A surface that mixes greasy side chains with acids and bases poses a double problem: a binder must cover the nonpolar patches without burying a charge that has no partner. The site considered here, formed by helices, strands and loops of a bacterial endonuclease domain-containing protein, is such a surface, and the binder is a nanobody.

Target sequence: MPERLTPLARRLRREATHAERKVWNMLRERPLGFKFRRQQPVEGHIAEFACSEVKLIIEVDGGQHFENAEDDARTLKLEAAGRTVIRFWNIDVHEAMDGVYDQVADALRALQHVQQPPHPEDGFQE

Starting nanobody: QVQLVESGGGLVQAGGSLRLSCAASGSTGRINMAGWYRQAPGKQRELVAAILNNGRTYYADSVKGRFTLSRDNAKNTVYLQMNSLKPEDTAVYYCNVIGYRPYWGQGTQVTVSS

Folding the sequences together gives this model.
């Protein structure tokens, strides 16, 4: 396995690690007061970043995920369990991190608004 | 490949109404969240309204009571009904759909004259 790490492959791995680090550095500051955890077990999978309070999962992907049926199945399973999954490309993290932050903050704001479970007081009479 | 087709923008007098539509073509996967953003010249893009897969909605304070977000799952289309429009609502409005990844429309101009 080490012999398969060409200079290009090593650079791509470093860039993926840097993207994950950039995202964690933002999330550890508790955007809008929400706590995130790294490498969190969720529904039999390991989520790269998870906020349990609003059931938000954030992942950073390389370009190969369009053809990764396993990632698609994983996402569907997490969503069926009530999780919201947002994925960002490594390139977006490197080149548009302000946009990544904005999307995460907006998702947290919206999810906080709708976090309450359906309840008689929440608009159902009877 | 996913394409978001936005429509319904234009010029309207203050106090008037517009209805924006955003139709998704292609496969977005399961839609987790969809909504509308806006950006006025020289300002940051802001979230205006969002609807989640459970049907609950969020509205920015500046538009609560005036804007209504709705969704037609059969048509993969999200609507923003904008009533009582003000000159301050003038902006380019962008549709955003979060399926497996966030997708963005190209934007539609809304201009509210006084």
């Amino acid at each position: 396995m080490p012999e398969r790490l060409t200079p290009l492959a090593r650079r791509l791995r470093r860039e993926a690690t840097h993207a994950e680090r950039k995202v964690w550095n933002m999330l550890r500051e508790r955007p809008l007061g929400f706590k995130f955890r790294r490498q969190q077990p969720v529904e039999g999978h390991i989520a790269e970043f998870a906020c349990s309070e609003v059931k938000l999962i954030i992942e950073v992907d390389g370009g190969q995920h369009f053809e990764n049926a396993e990632d698609d199945a994983r996402t569907l399973k997490l969503e069926a369990a009530g999780r919201t999954v947002i994925r960002f490309w490594n390139i977006d993290v490197h080149e548009a991190m302000d946009g990544v932050y904005d999307q995460v903050a907006d998702a947290l704001r919206a999810l906080q608004h709708v976090q309450q479970p359906p309840h008689p007081e929440d608009g159902f009479q009877e | 490949q996913v394409q978001l087709v936005e429509s319904g923008g234009g010029l309207v007098q203050a106090g008037g109404s517009l209805r924006l539509s955003c139709a998704a073509s292609g496969s977005t996967g399961r839609i987790n969240m969809a909504g509308w953003y806006r950006q006025a010249p020289g300002k940051q893009r802001e979230l205006v309204a969002a609807i989640l897969n459970n049907g609950r909605t969020y509205y920015a304070d500046s538009v609560k009571g005036r804007f209504t977000l709705s969704r037609d799952n059969a048509k993969n289309t999200v609507y923003l009904q904008m009533n009582s429009l003000k000159p301050e609502d003038t902006a380019v409005y962008y549709c955003n759909v979060i399926g497996y990844r966030p997708y963005w429309g190209q934007g539609t101009q809304v201009t509210v004259s006084s």

All structures are computed, so every effect on binding is a prediction rather than a measurement. Numbering runs sequentially along each chain, not by an antibody scheme. Each candidate makes swaps in the incumbent, the best nanobody so far, and is compared with it.

The first candidate makes L52S in the binding loop CDR2 and I98R in CDR3; the starting design has no reliable placement, so the old contacts are unknown. It ranks worse. It also lacks a credible pose, leaving the cost of losing these nonpolar side chains unexplained.

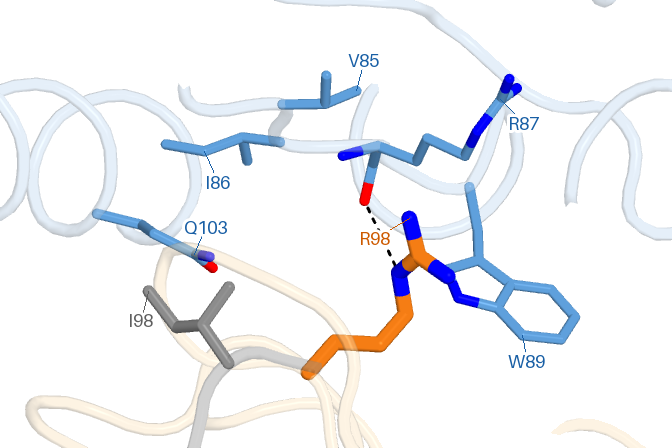
I98R near target I86, R87 and Q103, with the old side chain gray, the new one orange and target residues blue. In every panel, a dashed line is a polar contact in that particular model; the discussion ignores those that don't recur across predictions.

Next, R30H in CDR1 joins R56T and G99Y, again at positions without known partners. The ranking is essentially unchanged. Shedding positive charge and adding rings yields no settled pose, and the starting design stays.

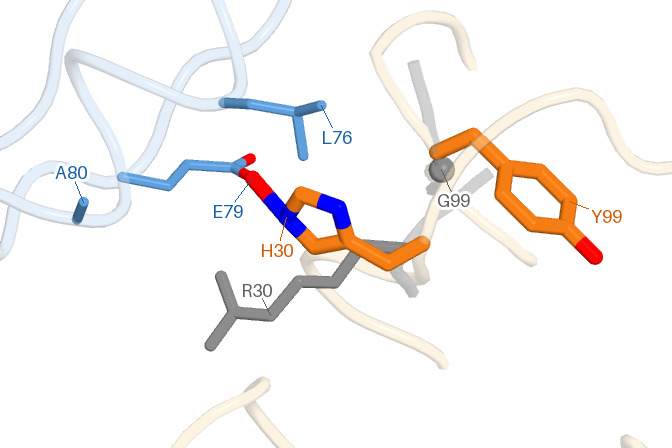
R30H and G99Y near target L76, E79 and A80.

N32D, N53S, Y59E and I98L alter all three loops of the same unplaced design. This candidate ranks better and becomes the incumbent. A pose emerges in which binder D32 forms a salt bridge with target R87, hydrogen-bonds to its backbone and rests against V85 and I86, despite the nearby acid E79. Binder L98 meets target I86 and Q103, while S53 and E59 make little or no contact. D32 and L98 are thus the likelier contributors, though neither is tested alone.

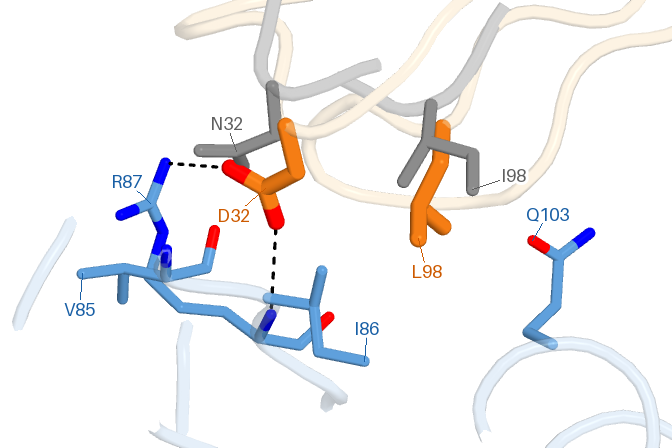
N32D and I98L beside target I86, R87 and Q103, with the old binder superposed on the new pose.

M33V shortens a side chain lying against target D106 and A107, and S53Y enlarges one that grazes E79 and V85. The result is a poorer predicted binder with no dependable pose. Valine may lack reach, or tyrosine may crowd the target's strand.

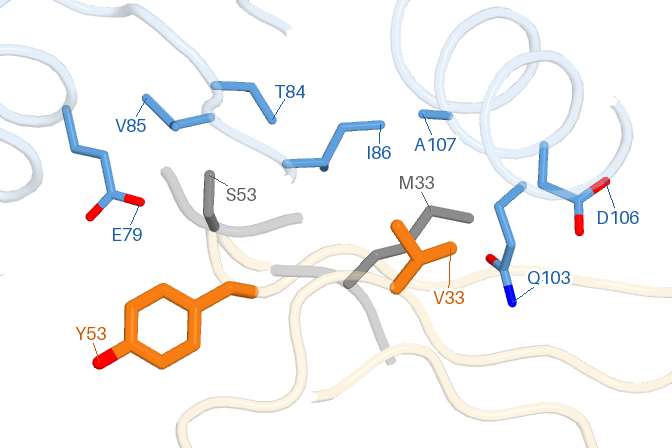
M33V and S53Y with target E79, V85, D106 and A107.

M33E comes with Y100L and R101V. In the incumbent, M33 touches target D106 and A107, Y100 lies against target F66 and W89, and R101 leans on W89 while pairing with D92. The candidate ranks far worse. Its placement is uncertain, plausibly because an aromatic contact and a salt bridge vanish as an acid arrives beside target D106.

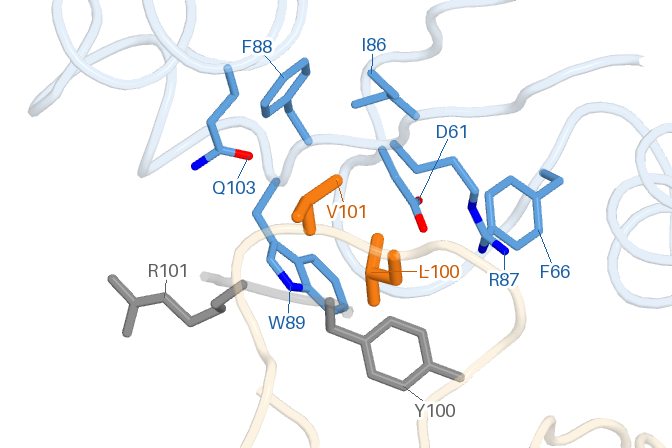
R101V and Y100L with target F66, R87 and W89.

R30S, D32E, S53R and R101I replace residues touching, respectively, target T75, L76 and R87; the strand from V85 to R87; E79 and V85, faintly; and W89 and D92. Predicted binding is much poorer. No clear pose survives, and disturbed salt bridges to target R87 and D92 are a possible cause.

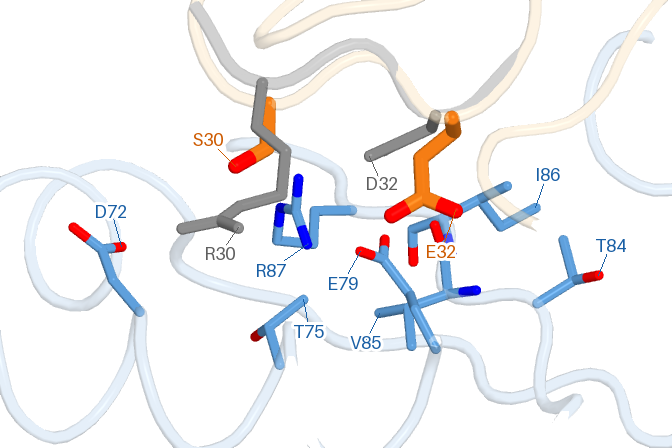
D32E and R30S overlaid on the incumbent's pose, near target T75, E79 and R87.

Y58H changes the ring resting on target A110 and H113, while Y100F removes the hydroxyl from the ring against F66 and W89. The pair ranks far worse and cannot be placed reliably. Aromatic character alone seems insufficient at one or both positions.

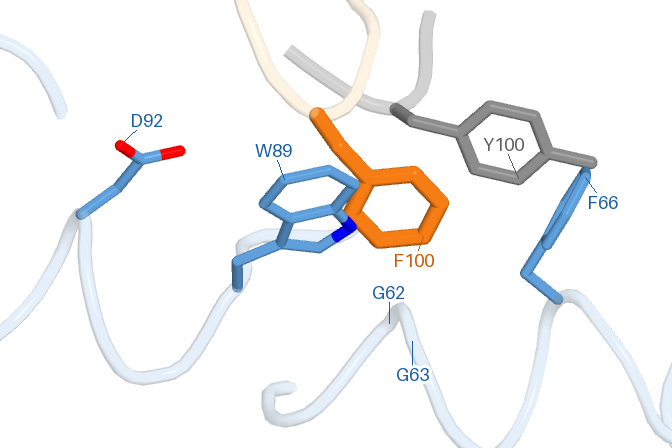
Y100F overlaid on the incumbent's pose, near target F66 and W89.

In CDR2, N54E replaces a hydrogen-bond partner of target T84, and R56V a residue lying on target V114. This candidate ranks worse, with an unresolved pose. A more negative loop may be repelled by target E79.

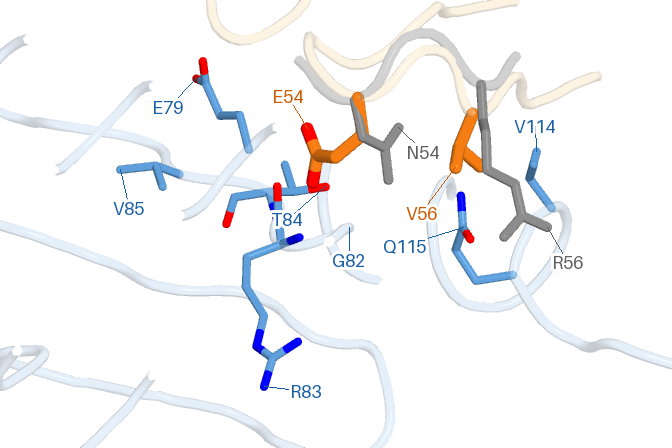
R56V and N54E overlaid on the incumbent's pose, near target E79, T84 and V114.

Y58F, Y100R and R101V alter the contacts with target A110 and H113, with F66 and W89, and with W89 and D92. They give a far poorer predicted binder that has no firm placement. An arginine moved one position along CDR3 may be no substitute for the original ring and salt bridge, although the hydroxyl lost from binder Y58 could also matter.

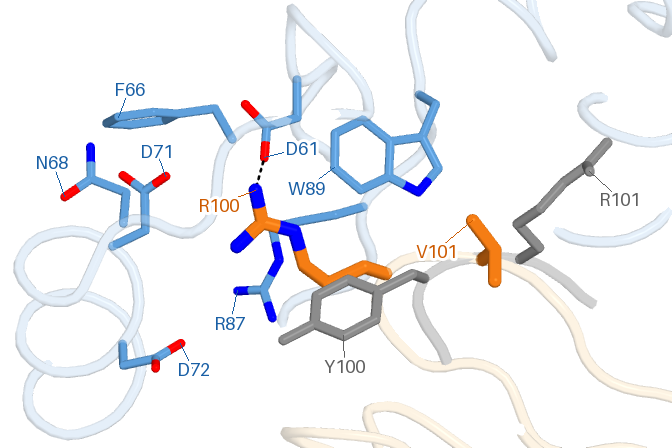
Y100R and R101V with target D61, F66 and W89.

M33F, R56E, T57A and L98I follow. Binder M33 contacts target D106 and A107, R56 and, faintly, T57 meet target V114, and L98 covers target I86 and Q103. The combination ranks worse. Binder F33 finds no steady partner, while the other swapped positions keep theirs and binder P102 gains target F88 and Q103. Lost packing at position 33 may contribute in this setting.

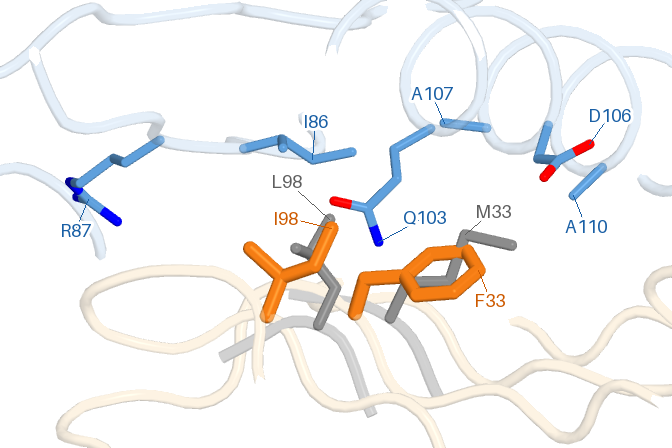
L98I and M33F with target I86, Q103, D106 and A107.

T57S and N96L affect residues that only brush target V114 and Q103, respectively. Predicted binding is poorer, and the pose becomes uncertain. Such slight contacts explain little, though leucine cannot offer asparagine's side-chain hydrogen bonds.

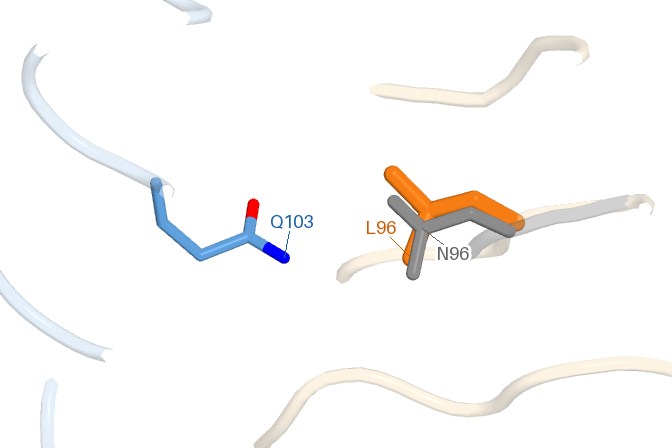
N96L overlaid on the incumbent's pose, beside target Q103.

R30K replaces an arginine lying against target T75, L76 and the like-charged R87, and P102I a proline that scarcely reaches Q103. This candidate ranks far better, and both swaps are carried forward. Binder K30 stays on target T75 and R87 and gains a salt bridge to E79 and a backbone hydrogen bond to R87. Binder I102 nestles among target F88, D92, G99, V100 and Q103, its backbone hydrogen-bonding to D92. Better charge pairing, fuller packing and a backbone NH that proline lacks could all contribute.

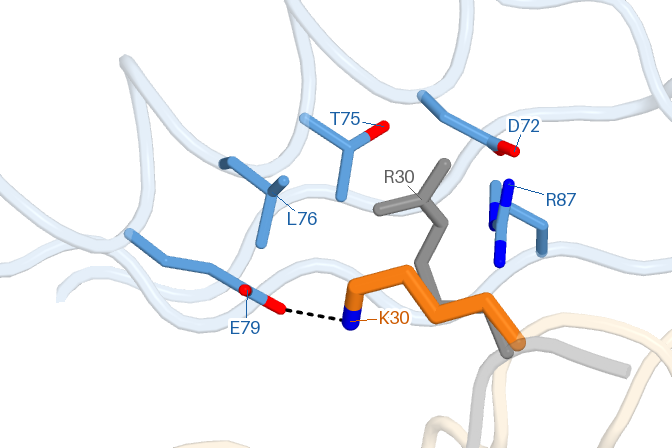
R30K with target T75, L76, E79 and R87.

G29S, M33F and R101G change a glycine without steady contacts, a methionine now on target Q103, D106 and A107, and the arginine on W89 and D92. The design ranks far worse. The pose shifts, with binder F33 against target T84, A107 and A110, the G101 backbone bonded to target Q103, and S29 still unengaged. Losing the arginine's salt bridge, along with binder Y100's hold on target F66, is a likely cost.

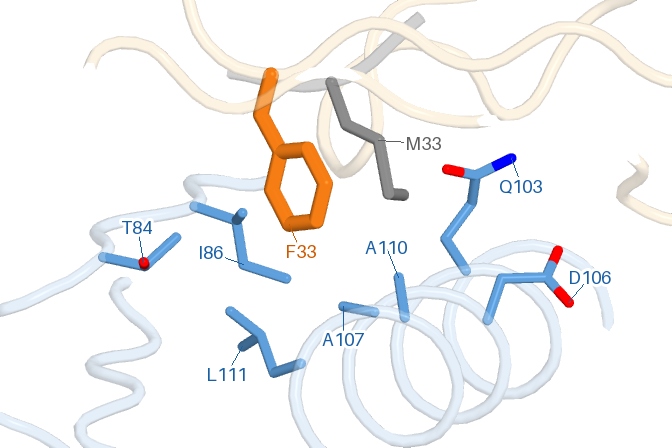
M33F with target T84, D106, A107 and A110.

M33F is next combined with N54A and R56V, whose old side chains just skim target T84 and the L111 and V114 pair, respectively; M33 still lies on target Q103, D106 and A107. This is a better predicted binder and the new incumbent. Binder F33 rests on target D106, A54 on E79 and V56 on L111. Nearby, binder L52 gains target T84, and S53 hydrogen-bonds to the backbone of target V85. Smaller side chains may let CDR2 seat more closely; since M33F and R56V also appear in poorer candidates, their value seems to depend on context.

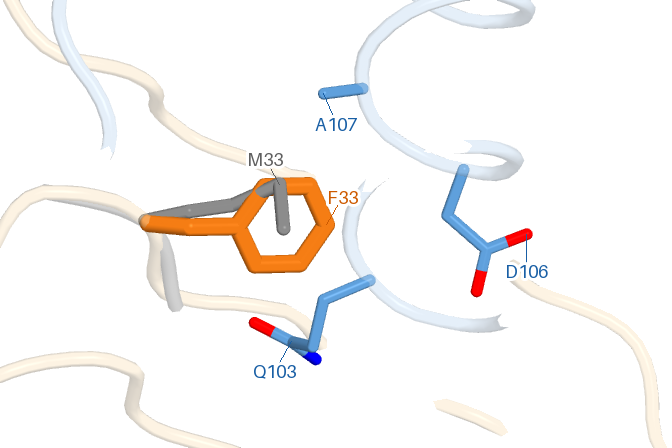
M33F with target Q103, D106 and A107.

L52H replaces a leucine set among target T84, A107 and L111, and G99P a glycine at the edge of target R87. The candidate ranks far worse, with no trustworthy pose. A polar ring may suit that largely nonpolar patch poorly, and proline may distort CDR3.

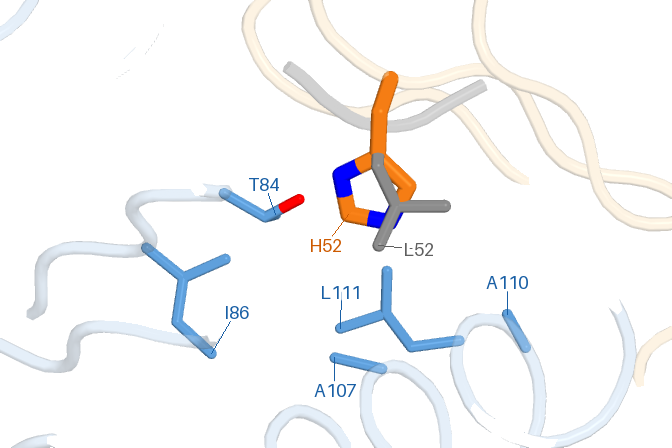
L52H overlaid on the incumbent's pose, near target T84, A107 and L111.

K30F, S53T, N96S and I102N act on the salt bridge to target E79, the hydrogen bonds to E79 and V85, a hydrogen bond to Q103, and the packing around F88 and V100. Predicted binding is far poorer. In a shifted pose, binder F30 and S96 make only glancing contact, T53 bonds to the backbone of target E79, and N102 bonds to target Q103. Binder D32 also loses its bond to the target R87 backbone. The new polar contacts apparently cannot repay the lost packing and charge pair.

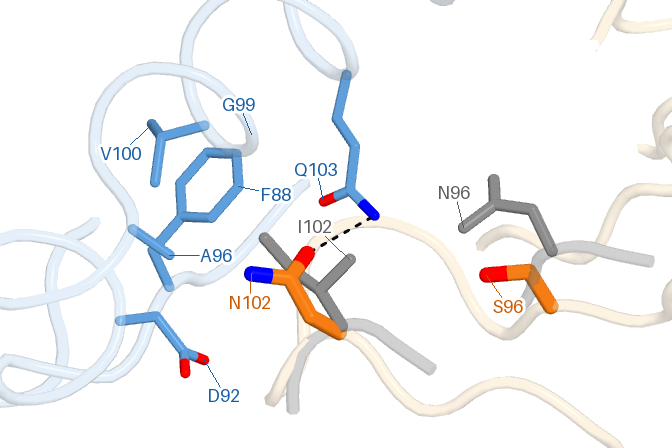
I102N and N96S with target F88, D92, V100 and Q103.

F33Y, S53N and Y58W enlarge residues touching target D106, then E79 and V85, then A110 and H113. The result ranks far worse. Both rings keep their partners, but binder N53 holds target E79 without the V85 backbone bond, while binder A54 and K30 lose packing against target E79 and R87, respectively. CDR2 may be crowded, though these changes hardly explain so large a drop.

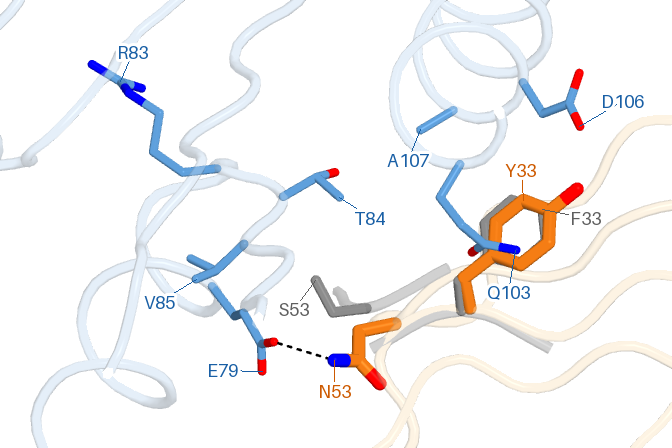
S53N and F33Y with target E79, V85 and D106.

F33H alters the ring on target D106, and R101K the arginine on W89 and D92. Together they make a much poorer predicted binder, with no settled placement. Lysine keeps the charge but lacks the flat guanidinium group that may suit tryptophan, although histidine could share the blame.

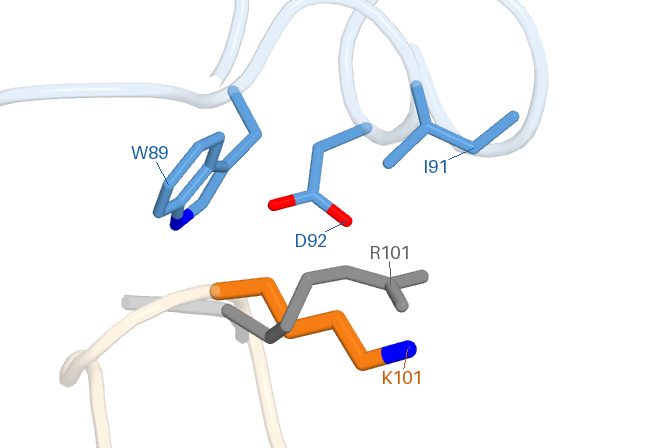
R101K with target W89, I91 and D92.

F33Y, Y58K and R101Y change the partners of target D106, of A110 and H113, and of W89 and D92. This candidate ranks far worse. Its pose is undefined, perhaps because it gives up both the ring at binder position 58 and the salt bridge to target D92.

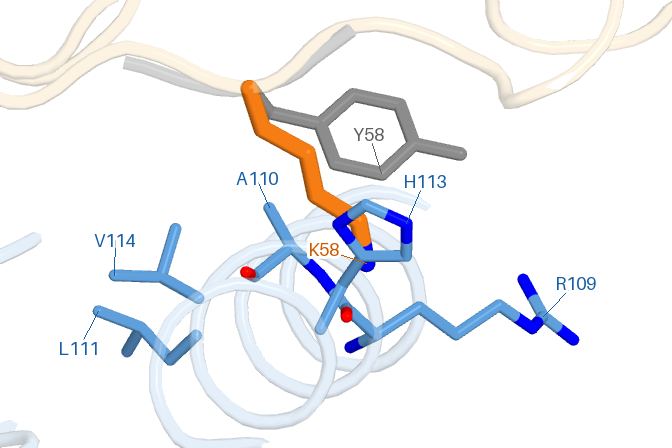
Y58K overlaid on the incumbent's pose, near target R109, A110 and H113.

The best design is therefore the incumbent completed by M33F, N54A and R56V, which also carries R30K, N32D, N53S, Y59E, I98L and P102I. It ranks far better than the start and has a confidently predicted interface.

Final nanobody: QVQLVESGGGLVQAGGSLRLSCAASGSTGKIDFAGWYRQAPGKQRELVAAILSAGVTYEADSVKGRFTLSRDNAKNTVYLQMNSLKPEDTAVYYCNVLGYRIYWGQGTQVTVSS

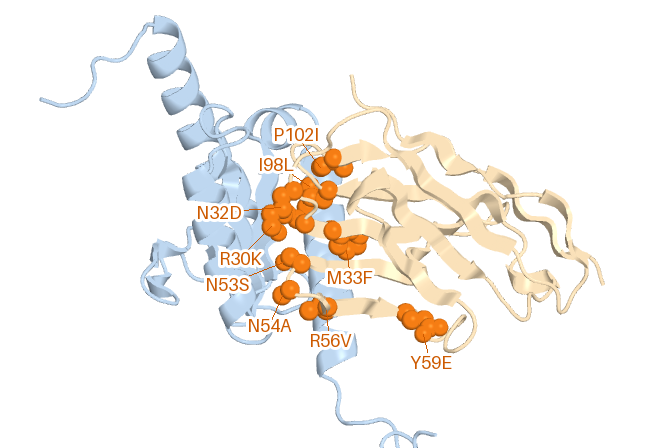
The final complex, with the target pale blue, the binder pale orange and side chains that differ from the start as orange spheres.

The predictions favor a binder that surrounds nonpolar packing with matched charges: binder K30 with target E79, D32 with R87, and R101 with D92. In CDR3 they favor aliphatic L98 and I102 over target I86, F88 and V100, with binder Y100 against target F66 and W89. In CDR2 they favor nonpolar L52 and V56 by target L111, small residues at 53 and 54, and Y58 on target A110 and H113. Binder F33 covers target D106, while binder Y37, D61 and N96 hydrogen-bond to target D106, H113 and Q103, respectively.

They disfavor enlarging binder S53, putting polar side chains at 52 or 102, and replacing Y58, Y100 or R101, even with close relatives. Because no swap is tested alone, these preferences remain inferences from combinations.